Interviewer: What is the target?

Designer: The 50S ribosomal protein L25 from Buchnera aphidicola. The site combines a helical stretch with a strand and its adjoining loop. All structures and outcomes here are computed, not measured.

Interviewer: The target sequence is MFVIHAEKRLQCGTNYSKRLRRVKNRIPIIVYGFKKSHICLSLDHDTIFNIYKKPKFHSNTITLVVSNEKYLVFLKSIQMHSFKLKILHIDFLYKP

The starting binder, a nanobody numbered sequentially along its chain, is EVQLVESGGGLVQAGGSLRLSCVASGITLRGLLLAWYRQPPGNERDWVATIFGRGTDYADSVKGRFTVSRDNAKNTLYLQMNSLEPEDTATYYCWDFNNRIWGQGTLVTVSS

The two are predicted to dock like this:
């Protein structure tokens, strides 16, 4: 069981995402699919960089906790920086 | 279909070396986030190394001894294992983060 604390983003755009990574060391994420509205969140980079190495992270249901709300999701994709080996962006799918 | 097939495992004495290969079919490894994992007998799979582009990262227990690399022309991921220790005994798996595919594994046994 993976429980990951996330924060809602006010902006989903590219420029905000660059500042988020550089200034706050957070990863922009998006949750979509299953005919639900997408949501833009952020995660702490170092937290997820330790978790992504665990095999069950890639196959199991993940609980994203945002304030008082919980979202059940699956990992869809991870985008990595090709030189620094840092996580740039994560896509999650809503659990059906 | 899409497959990852590991090879190169075997029995080796402590201090020895092995090179593992992971050959992909049905997908092109170029541009993928790839890793090696290992499962010691009776234990869960542990992360060993990750490669993406020119970036690599290693578990502390293997740093300086293991090297992950990729040959895009041969569509093959490698793990060079040097200075092997009995604690390195495990089934080694390659993993494709993008397509979420495990290989079948190759057994490495390191004897003292």
């Amino acid at each position: 069981m993976f429980v990951i604390h996330a924060e809602k983003r006010l902006q989903c755009g590219t420029n905000y995402s660059k500042r988020l990574r550089r200034v706050k060391n957070r990863i922009p994420i998006i949750v979509y699919g299953f005919k639900k509205s997408h949501i833009c969140l952020s995660l702490d980079h170092d937290t997820i960089f330790n978790i992504y190495k665990k095999p069950k992270f890639h196959s199991n249901t993940i609980t994203l906790v945002v304030s008082n709300e919980k979202y059940l999701v699956f990992l869809k994709s991870i985008q990595m920086h090709s030189f620094k080996l840092k996580i740039l962006h994560i896509d999650f799918l809503y659990k059906p | 279909e899409v497959q990852l097939v590991e090879s190169g495992g075997g029995l080796v004495q402590a201090g020895g070396s092995l090179r593992l290969s992971c050959v992909a079919s049905g997908i092109t490894l170029r541009g993928l986030l790839l890793a090696w994992y290992r499962q010691p007998p009776g234990n869960e799979r542990d992360w060993v190394a990750t490669i993406f582009g020119r970036g690599t990262d290693y578990a502390d227990s293997v740093k300086g001894r293991f090297t992950v690399s990729r040959d895009n022309a041969k569509n093959t991921l490698y793990l060079q294992m040097n200075s092997l220790e009995p604690e390195d005994t495990a089934t080694y798996y390659c993993w494709d983060f993008n397509n979420r595919i495990w290989g079948q594994g190759t057994l490495v046994t390191v004897s003292s």

What's the verdict on L32→G? This CDR1 leucine has no steady target contact.

Designer: Stronger predicted binding, so it becomes the incumbent. Glycine makes no steady contact either, but binder F52 shifts from target H81 and S82 onto F83, K84 and L85, while binder R100 leaves target L75. The benefit is probably indirect.

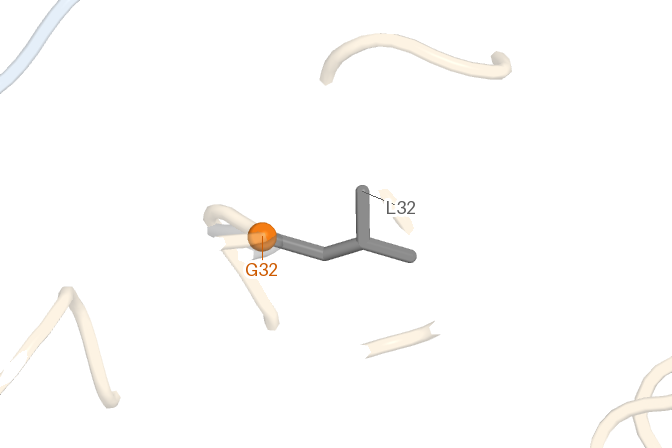
L32→G, with no target residue near enough to draw; close-ups show old side chains gray, new ones orange and target residues blue. Dashes in these pictures mark polar contacts in a single prediction; only those that persist from model to model count as bonds in the text.

Interviewer: In CDR3, F97 packs against target Y52 and H58. Does F97→L improve recognition?

Designer: No, predicted recognition worsens. Leucine touches the same pair, so the contacts don't explain the loss.

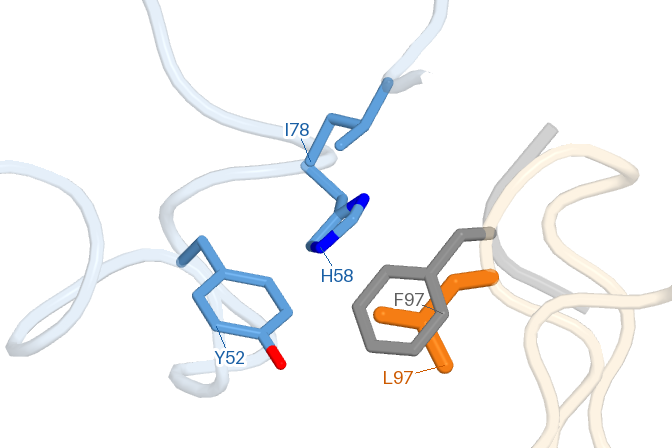
F97→L beside target Y52, H58 and I78.

Interviewer: Binder G53, in CDR2, grazes target S82. Does G53→N make a better or a worse binder?

Designer: Neither; it stays comparable in the prediction, and glycine remains. Asparagine rests against S82 and binder F52 regains target H81, apparently to little effect.

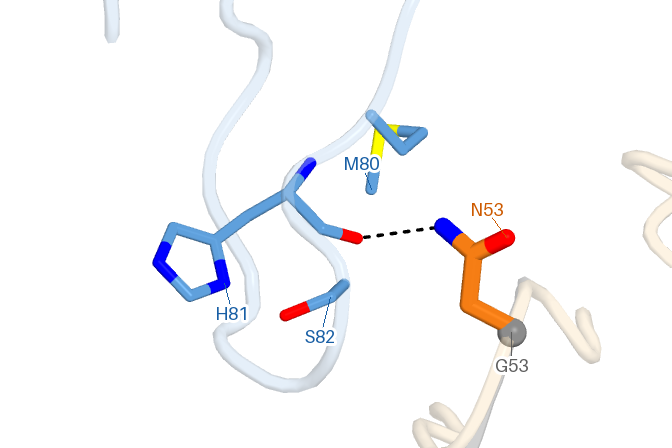
G53→N beside target M80, H81 and S82.

Interviewer: And the verdict on G53→Q, a longer amide by target S82?

Designer: No real predicted change, so the incumbent stands. Glutamine and binder F52 both pack on S82, and binder R54 adds a hydrogen bond to it. Extra contact there seems to buy little.

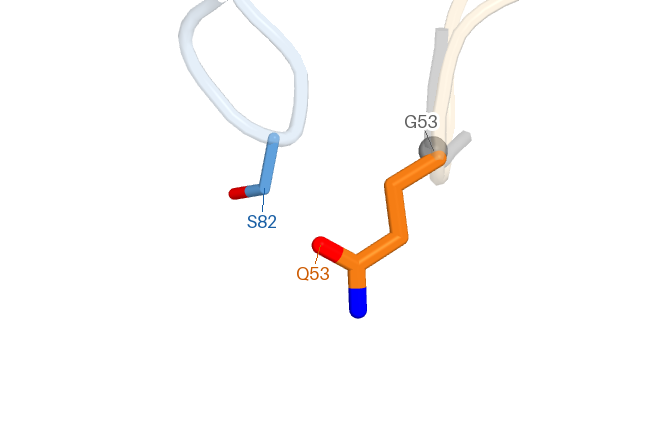
G53→Q beside target S82.

Interviewer: In CDR3, W95 touches target H58, and F97 touches target Y52 and H58. Does W95→F + F97→M improve recognition?

Designer: Yes, predicted recognition improves, and both edits join L32→G in the incumbent. Each keeps its partners, while binder R100 gains packing and a backbone hydrogen bond at target K76. A smaller ring and a flexible methionine may let the loop settle closer, though neither edit can take the credit alone.

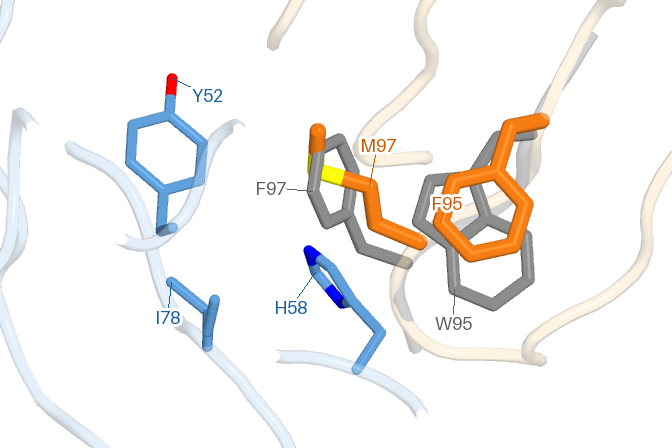
W95→F + F97→M beside target Y52, H58 and I78.

Interviewer: In CDR2, F52 packs on target M80, F83, K84 and L85, while D57 forms a salt bridge with target K53 and touches L85. Better or worse with F52→P + D57→S?

Designer: A far worse binder by prediction, with no dependable docking arrangement. Losing the aromatic ring and the charge together probably removes too much, and proline may distort the backbone.

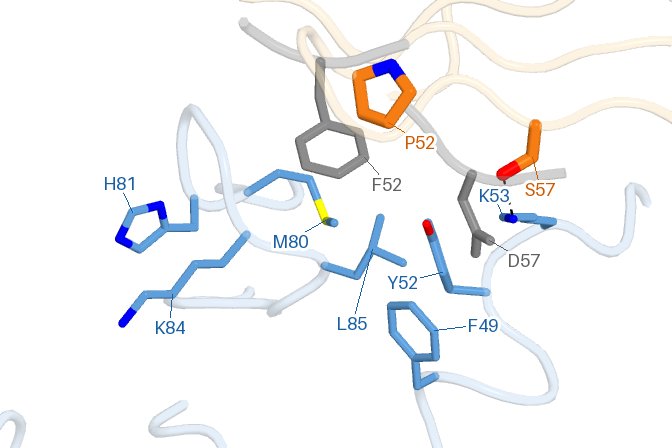
F52→P + D57→S beside target residues including K53, M80, K84 and L85.

Interviewer: What's the verdict on F52→L alone, replacing the ring that spans those four target residues?

Designer: Much weaker predicted binding. Leucine reaches only M80 and L85. Binder R54 and G55 lose their backbone hydrogen bonds to target S82, and binder D57 slips off L85. Being hydrophobic seems insufficient; the ring may hold the two loops together.

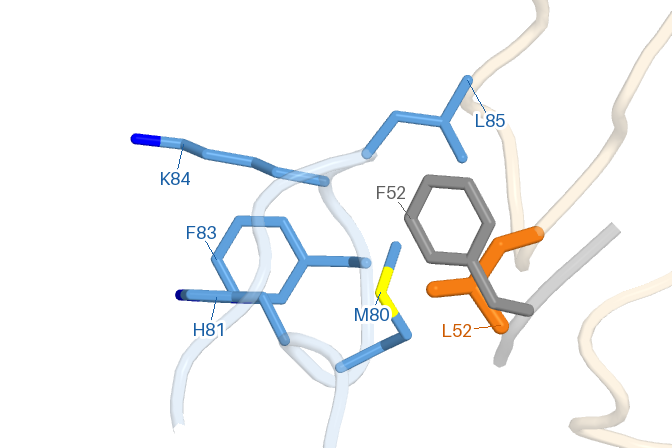
F52→L beside target M80, H81, F83, K84 and L85.

Interviewer: Does D57→G improve recognition, replacing the partner of target K53 and L85?

Designer: No, predicted recognition worsens sharply. The salt bridge disappears and glycine only brushes L85. Binder F52 picks up target H81, but binder R100 stops packing on target K76. This single edit suggests the aspartate contributes substantially, probably through its charge.

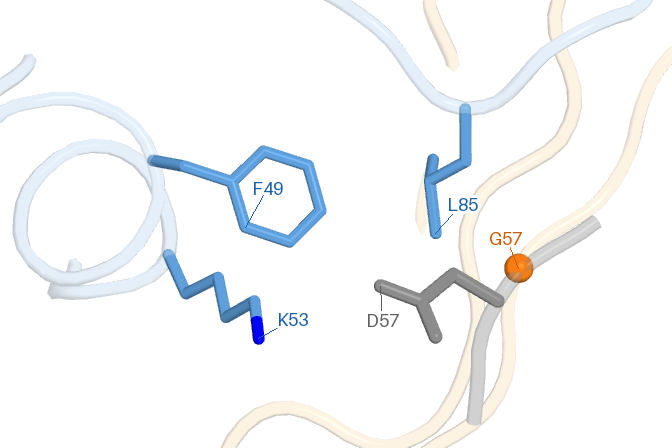
D57→G beside target F49, K53 and L85.

Interviewer: Binder F52 covers target M80 and F83 through L85, and binder F95 meets target H58. Better or worse with F52→H + F95→S?

Designer: Much worse, as modelled. Histidine retains only M80, adding a hydrogen bond to the target's H81 backbone. Serine makes no steady contact, and binder R100 loses its packing on target K76. Smaller polar groups probably cover both patches poorly.

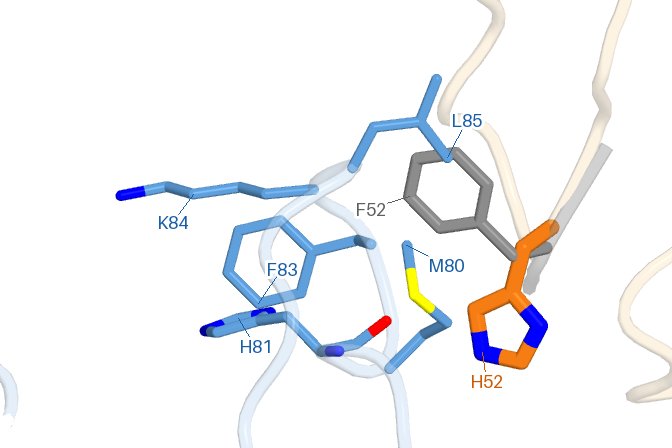
F52→H, one of the two edits, beside target M80, H81, F83, K84 and L85.

Interviewer: D57 pairs with target K53. In CDR3, R100 hydrogen-bonds to the target backbone at H58, L75 and K76, and packs on K76. What's the verdict on D57→Y + R100→K?

Designer: Weaker predicted binding. Tyrosine gives up the salt bridge but packs on target M80, K84 and L85 and bonds to the H81 and K84 backbone. Binder F52 leaves F83 through L85 for H81 and S82. Lysine keeps two backbone bonds and packs on H58, but loses K76. Tyrosine's new contacts may only partly offset these losses.

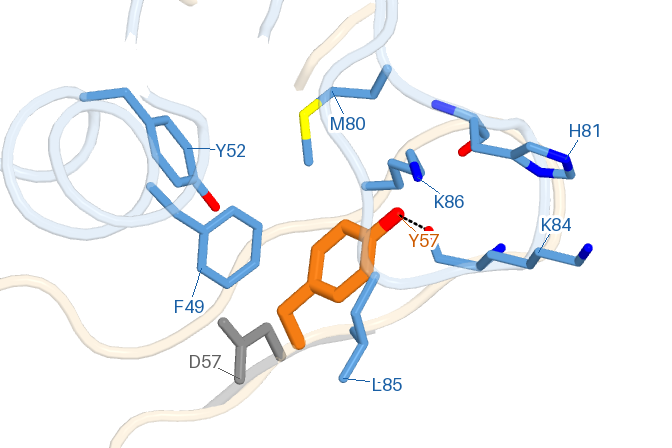
D57→Y, one of the two edits, beside target residues including M80, H81, K84 and L85.

Interviewer: CDR1's L33 lies against target I78 and M80, and binder F52 shares M80. Does L33→H + F52→Y improve recognition?

Designer: No, predicted recognition is far poorer. Histidine loses I78 and tyrosine loses M80. Both backbone bonds to target S82 vanish, and new framework contacts, including a salt bridge from binder E44 to target K56, don't compensate. Added polarity around M80 may be the problem.

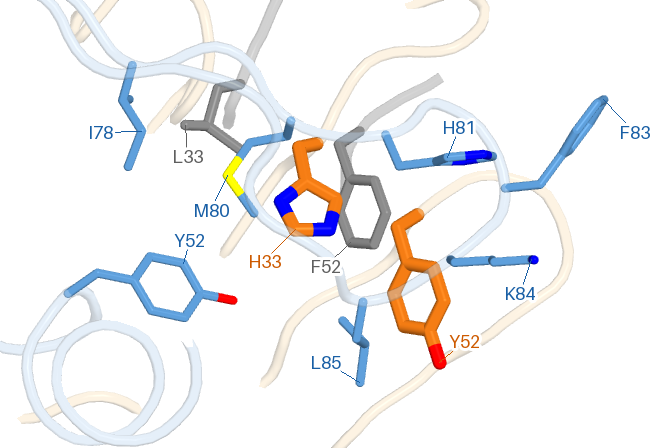
L33→H + F52→Y beside target residues including I78, M80, F83, K84 and L85.

Interviewer: Binder G55, in CDR2, bonds backbone to backbone with target S82. Better or worse with G55→F?

Designer: Far worse in the prediction, which finds no reliable placement for the binder. The turn may need glycine's backbone freedom, or simply lack room for a ring.

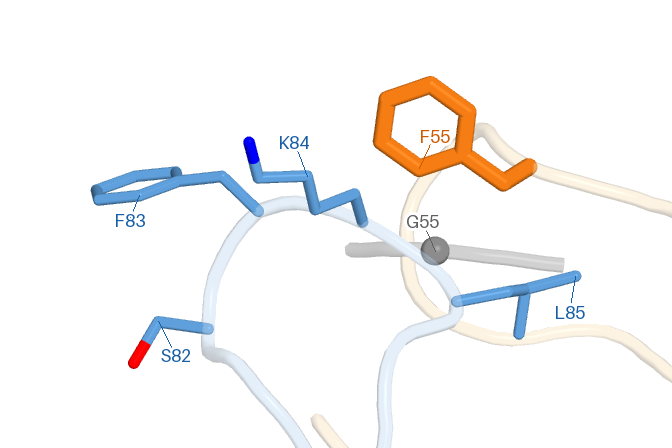
G55→F beside target S82, F83, K84 and L85.

Interviewer: CDR3's N98 packs on target S77 and bonds to the I78 backbone, while binder F52 has its usual four partners. What's the verdict on F52→Y + N98→K?

Designer: Much weaker predicted binding. Tyrosine bonds to the target's L85 backbone but loses F83, and lysine makes no steady contact. Binder L33 leaves I78, and binder G55 loses its S82 bond. Either edit could be responsible, since tyrosine never appears here alone.

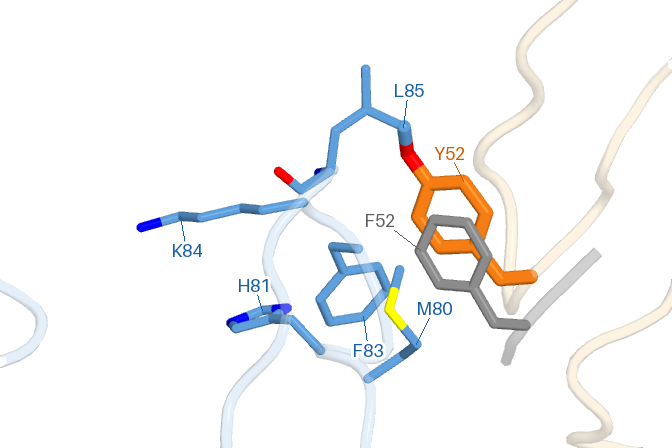
F52→Y, one of the two edits, beside target M80, H81, F83, K84 and L85.

Interviewer: With binder D57 on target K53 and L85, and binder F95 on target H58, does D57→E + F95→D improve recognition?

Designer: No, predicted recognition falls steeply. Glutamate keeps both partners and adds target F49. The new aspartate has no steady contact, and binder R100 lets go of target K76, though binder M97 gains a hydrogen bond to H58. Losing the ring at 95 is the likelier cause, but it isn't isolated.

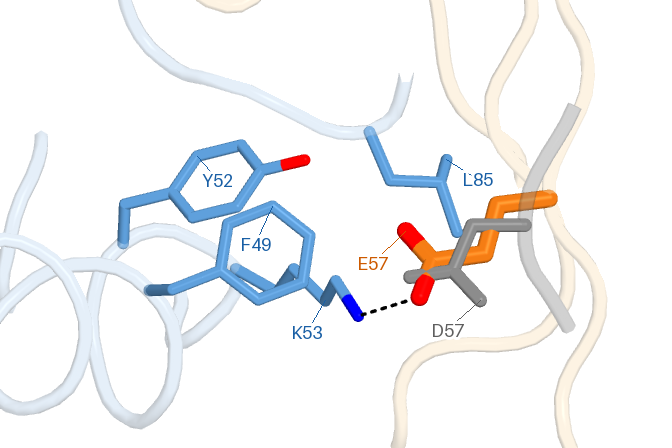
D57→E, one of the two edits, beside target F49, Y52, K53 and L85.

Interviewer: Binder F52 and D57 both touch target L85, with D57 also bridging to K53. Better or worse with F52→L + D57→W?

Designer: Predicted to be far worse, with no trustworthy pose. Leucine already fares badly alone, and tryptophan, which cannot form the salt bridge, doesn't rescue it.

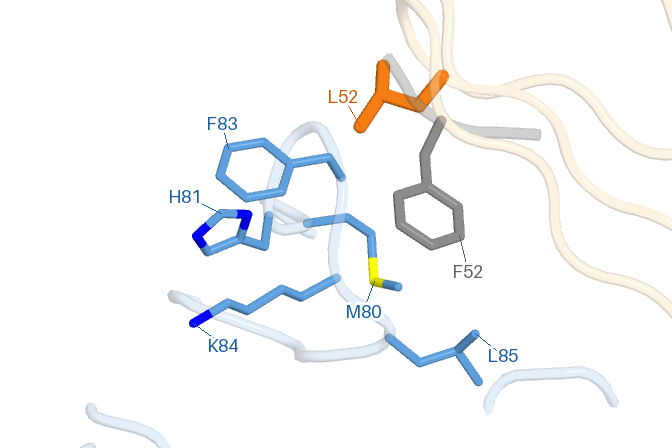
F52→L, one of the two edits, beside target M80, H81, F83, K84 and L85.

Interviewer: What's the verdict on N98→Q, lengthening the amide that meets target S77 and I78?

Designer: Weaker predicted binding. Glutamine keeps the bond to the I78 backbone but loses the packing on S77. Asparagine's shorter reach seems to suit this strand better.

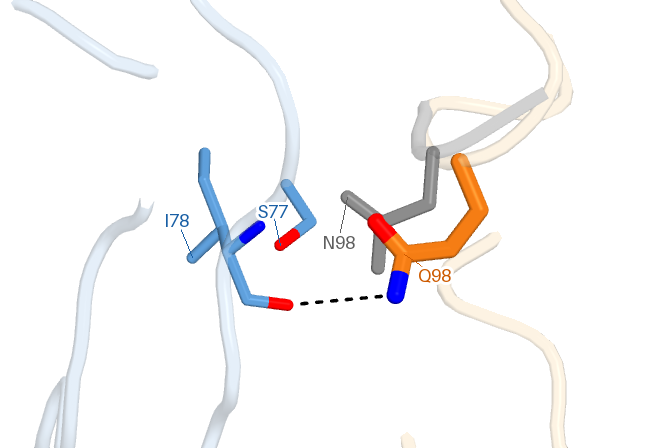
N98→Q beside target S77 and I78.

Interviewer: Does G53→F improve recognition, where the binder's glycine just skims target S82?

Designer: No, predicted recognition worsens greatly. The new ring and binder F52 pack on S82, but binder G55 loses its backbone bond there, and binder N98 loses target S77 and I78. Amides are tolerated at this position, so the bulky ring may be tilting the binder.

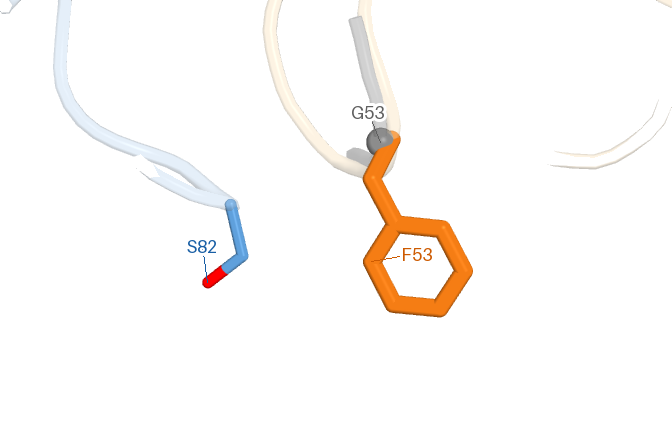
G53→F beside target S82.

Interviewer: Which design is best overall?

Designer: The incumbent with L32→G + W95→F + F97→M. It is predicted to bind far better than the start, with a confidently modelled interface.

Its sequence is EVQLVESGGGLVQAGGSLRLSCVASGITLRGGLLAWYRQPPGNERDWVATIFGRGTDYADSVKGRFTVSRDNAKNTLYLQMNSLEPEDTATYYCFDMNNRIWGQGTLVTVSS

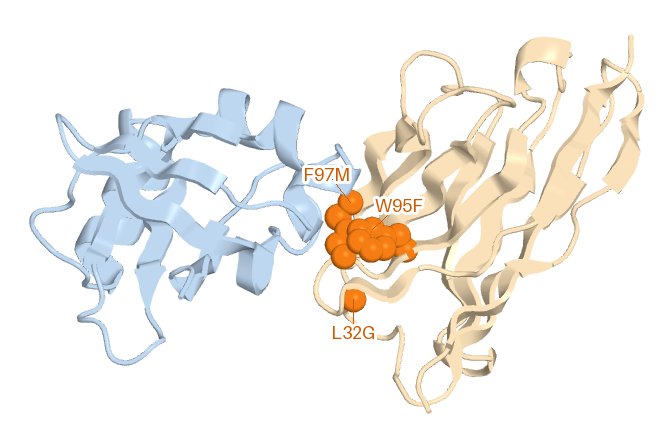
The final complex, with the target pale blue, the binder pale orange and side chains that differ from the start as orange spheres.

Interviewer: So what does this target want from a binder?

Designer: At the target's M80 to L85 stretch, the predictions favor phenylalanine at binder 52, with leucine at 33 covering target I78 and M80. They favor glycine at binder 55, whose backbone joins that of binder R54 in bonding to target S82, and aspartate at 57 facing target K53.

Around target Y52 and H58, they favor binder F95 and M97 together. Along the strand, binder N98 and R100 supply hydrogen bonds to the target backbone. The framework's Y37, W47 and W102 cover target K53 and P55, though no variant tests them. Glycine at binder 32 seems to help without any steady contact.

They disfavor bulky rings at binder 53 or 55, leucine at 52 or 97, longer side chains at 98 and stripping the side chain from 57. Polar replacements at 33, 52 and 95 also fare badly, though only seen in paired edits. Added contacts seem worth little if they disturb the backbone pairing with target S82.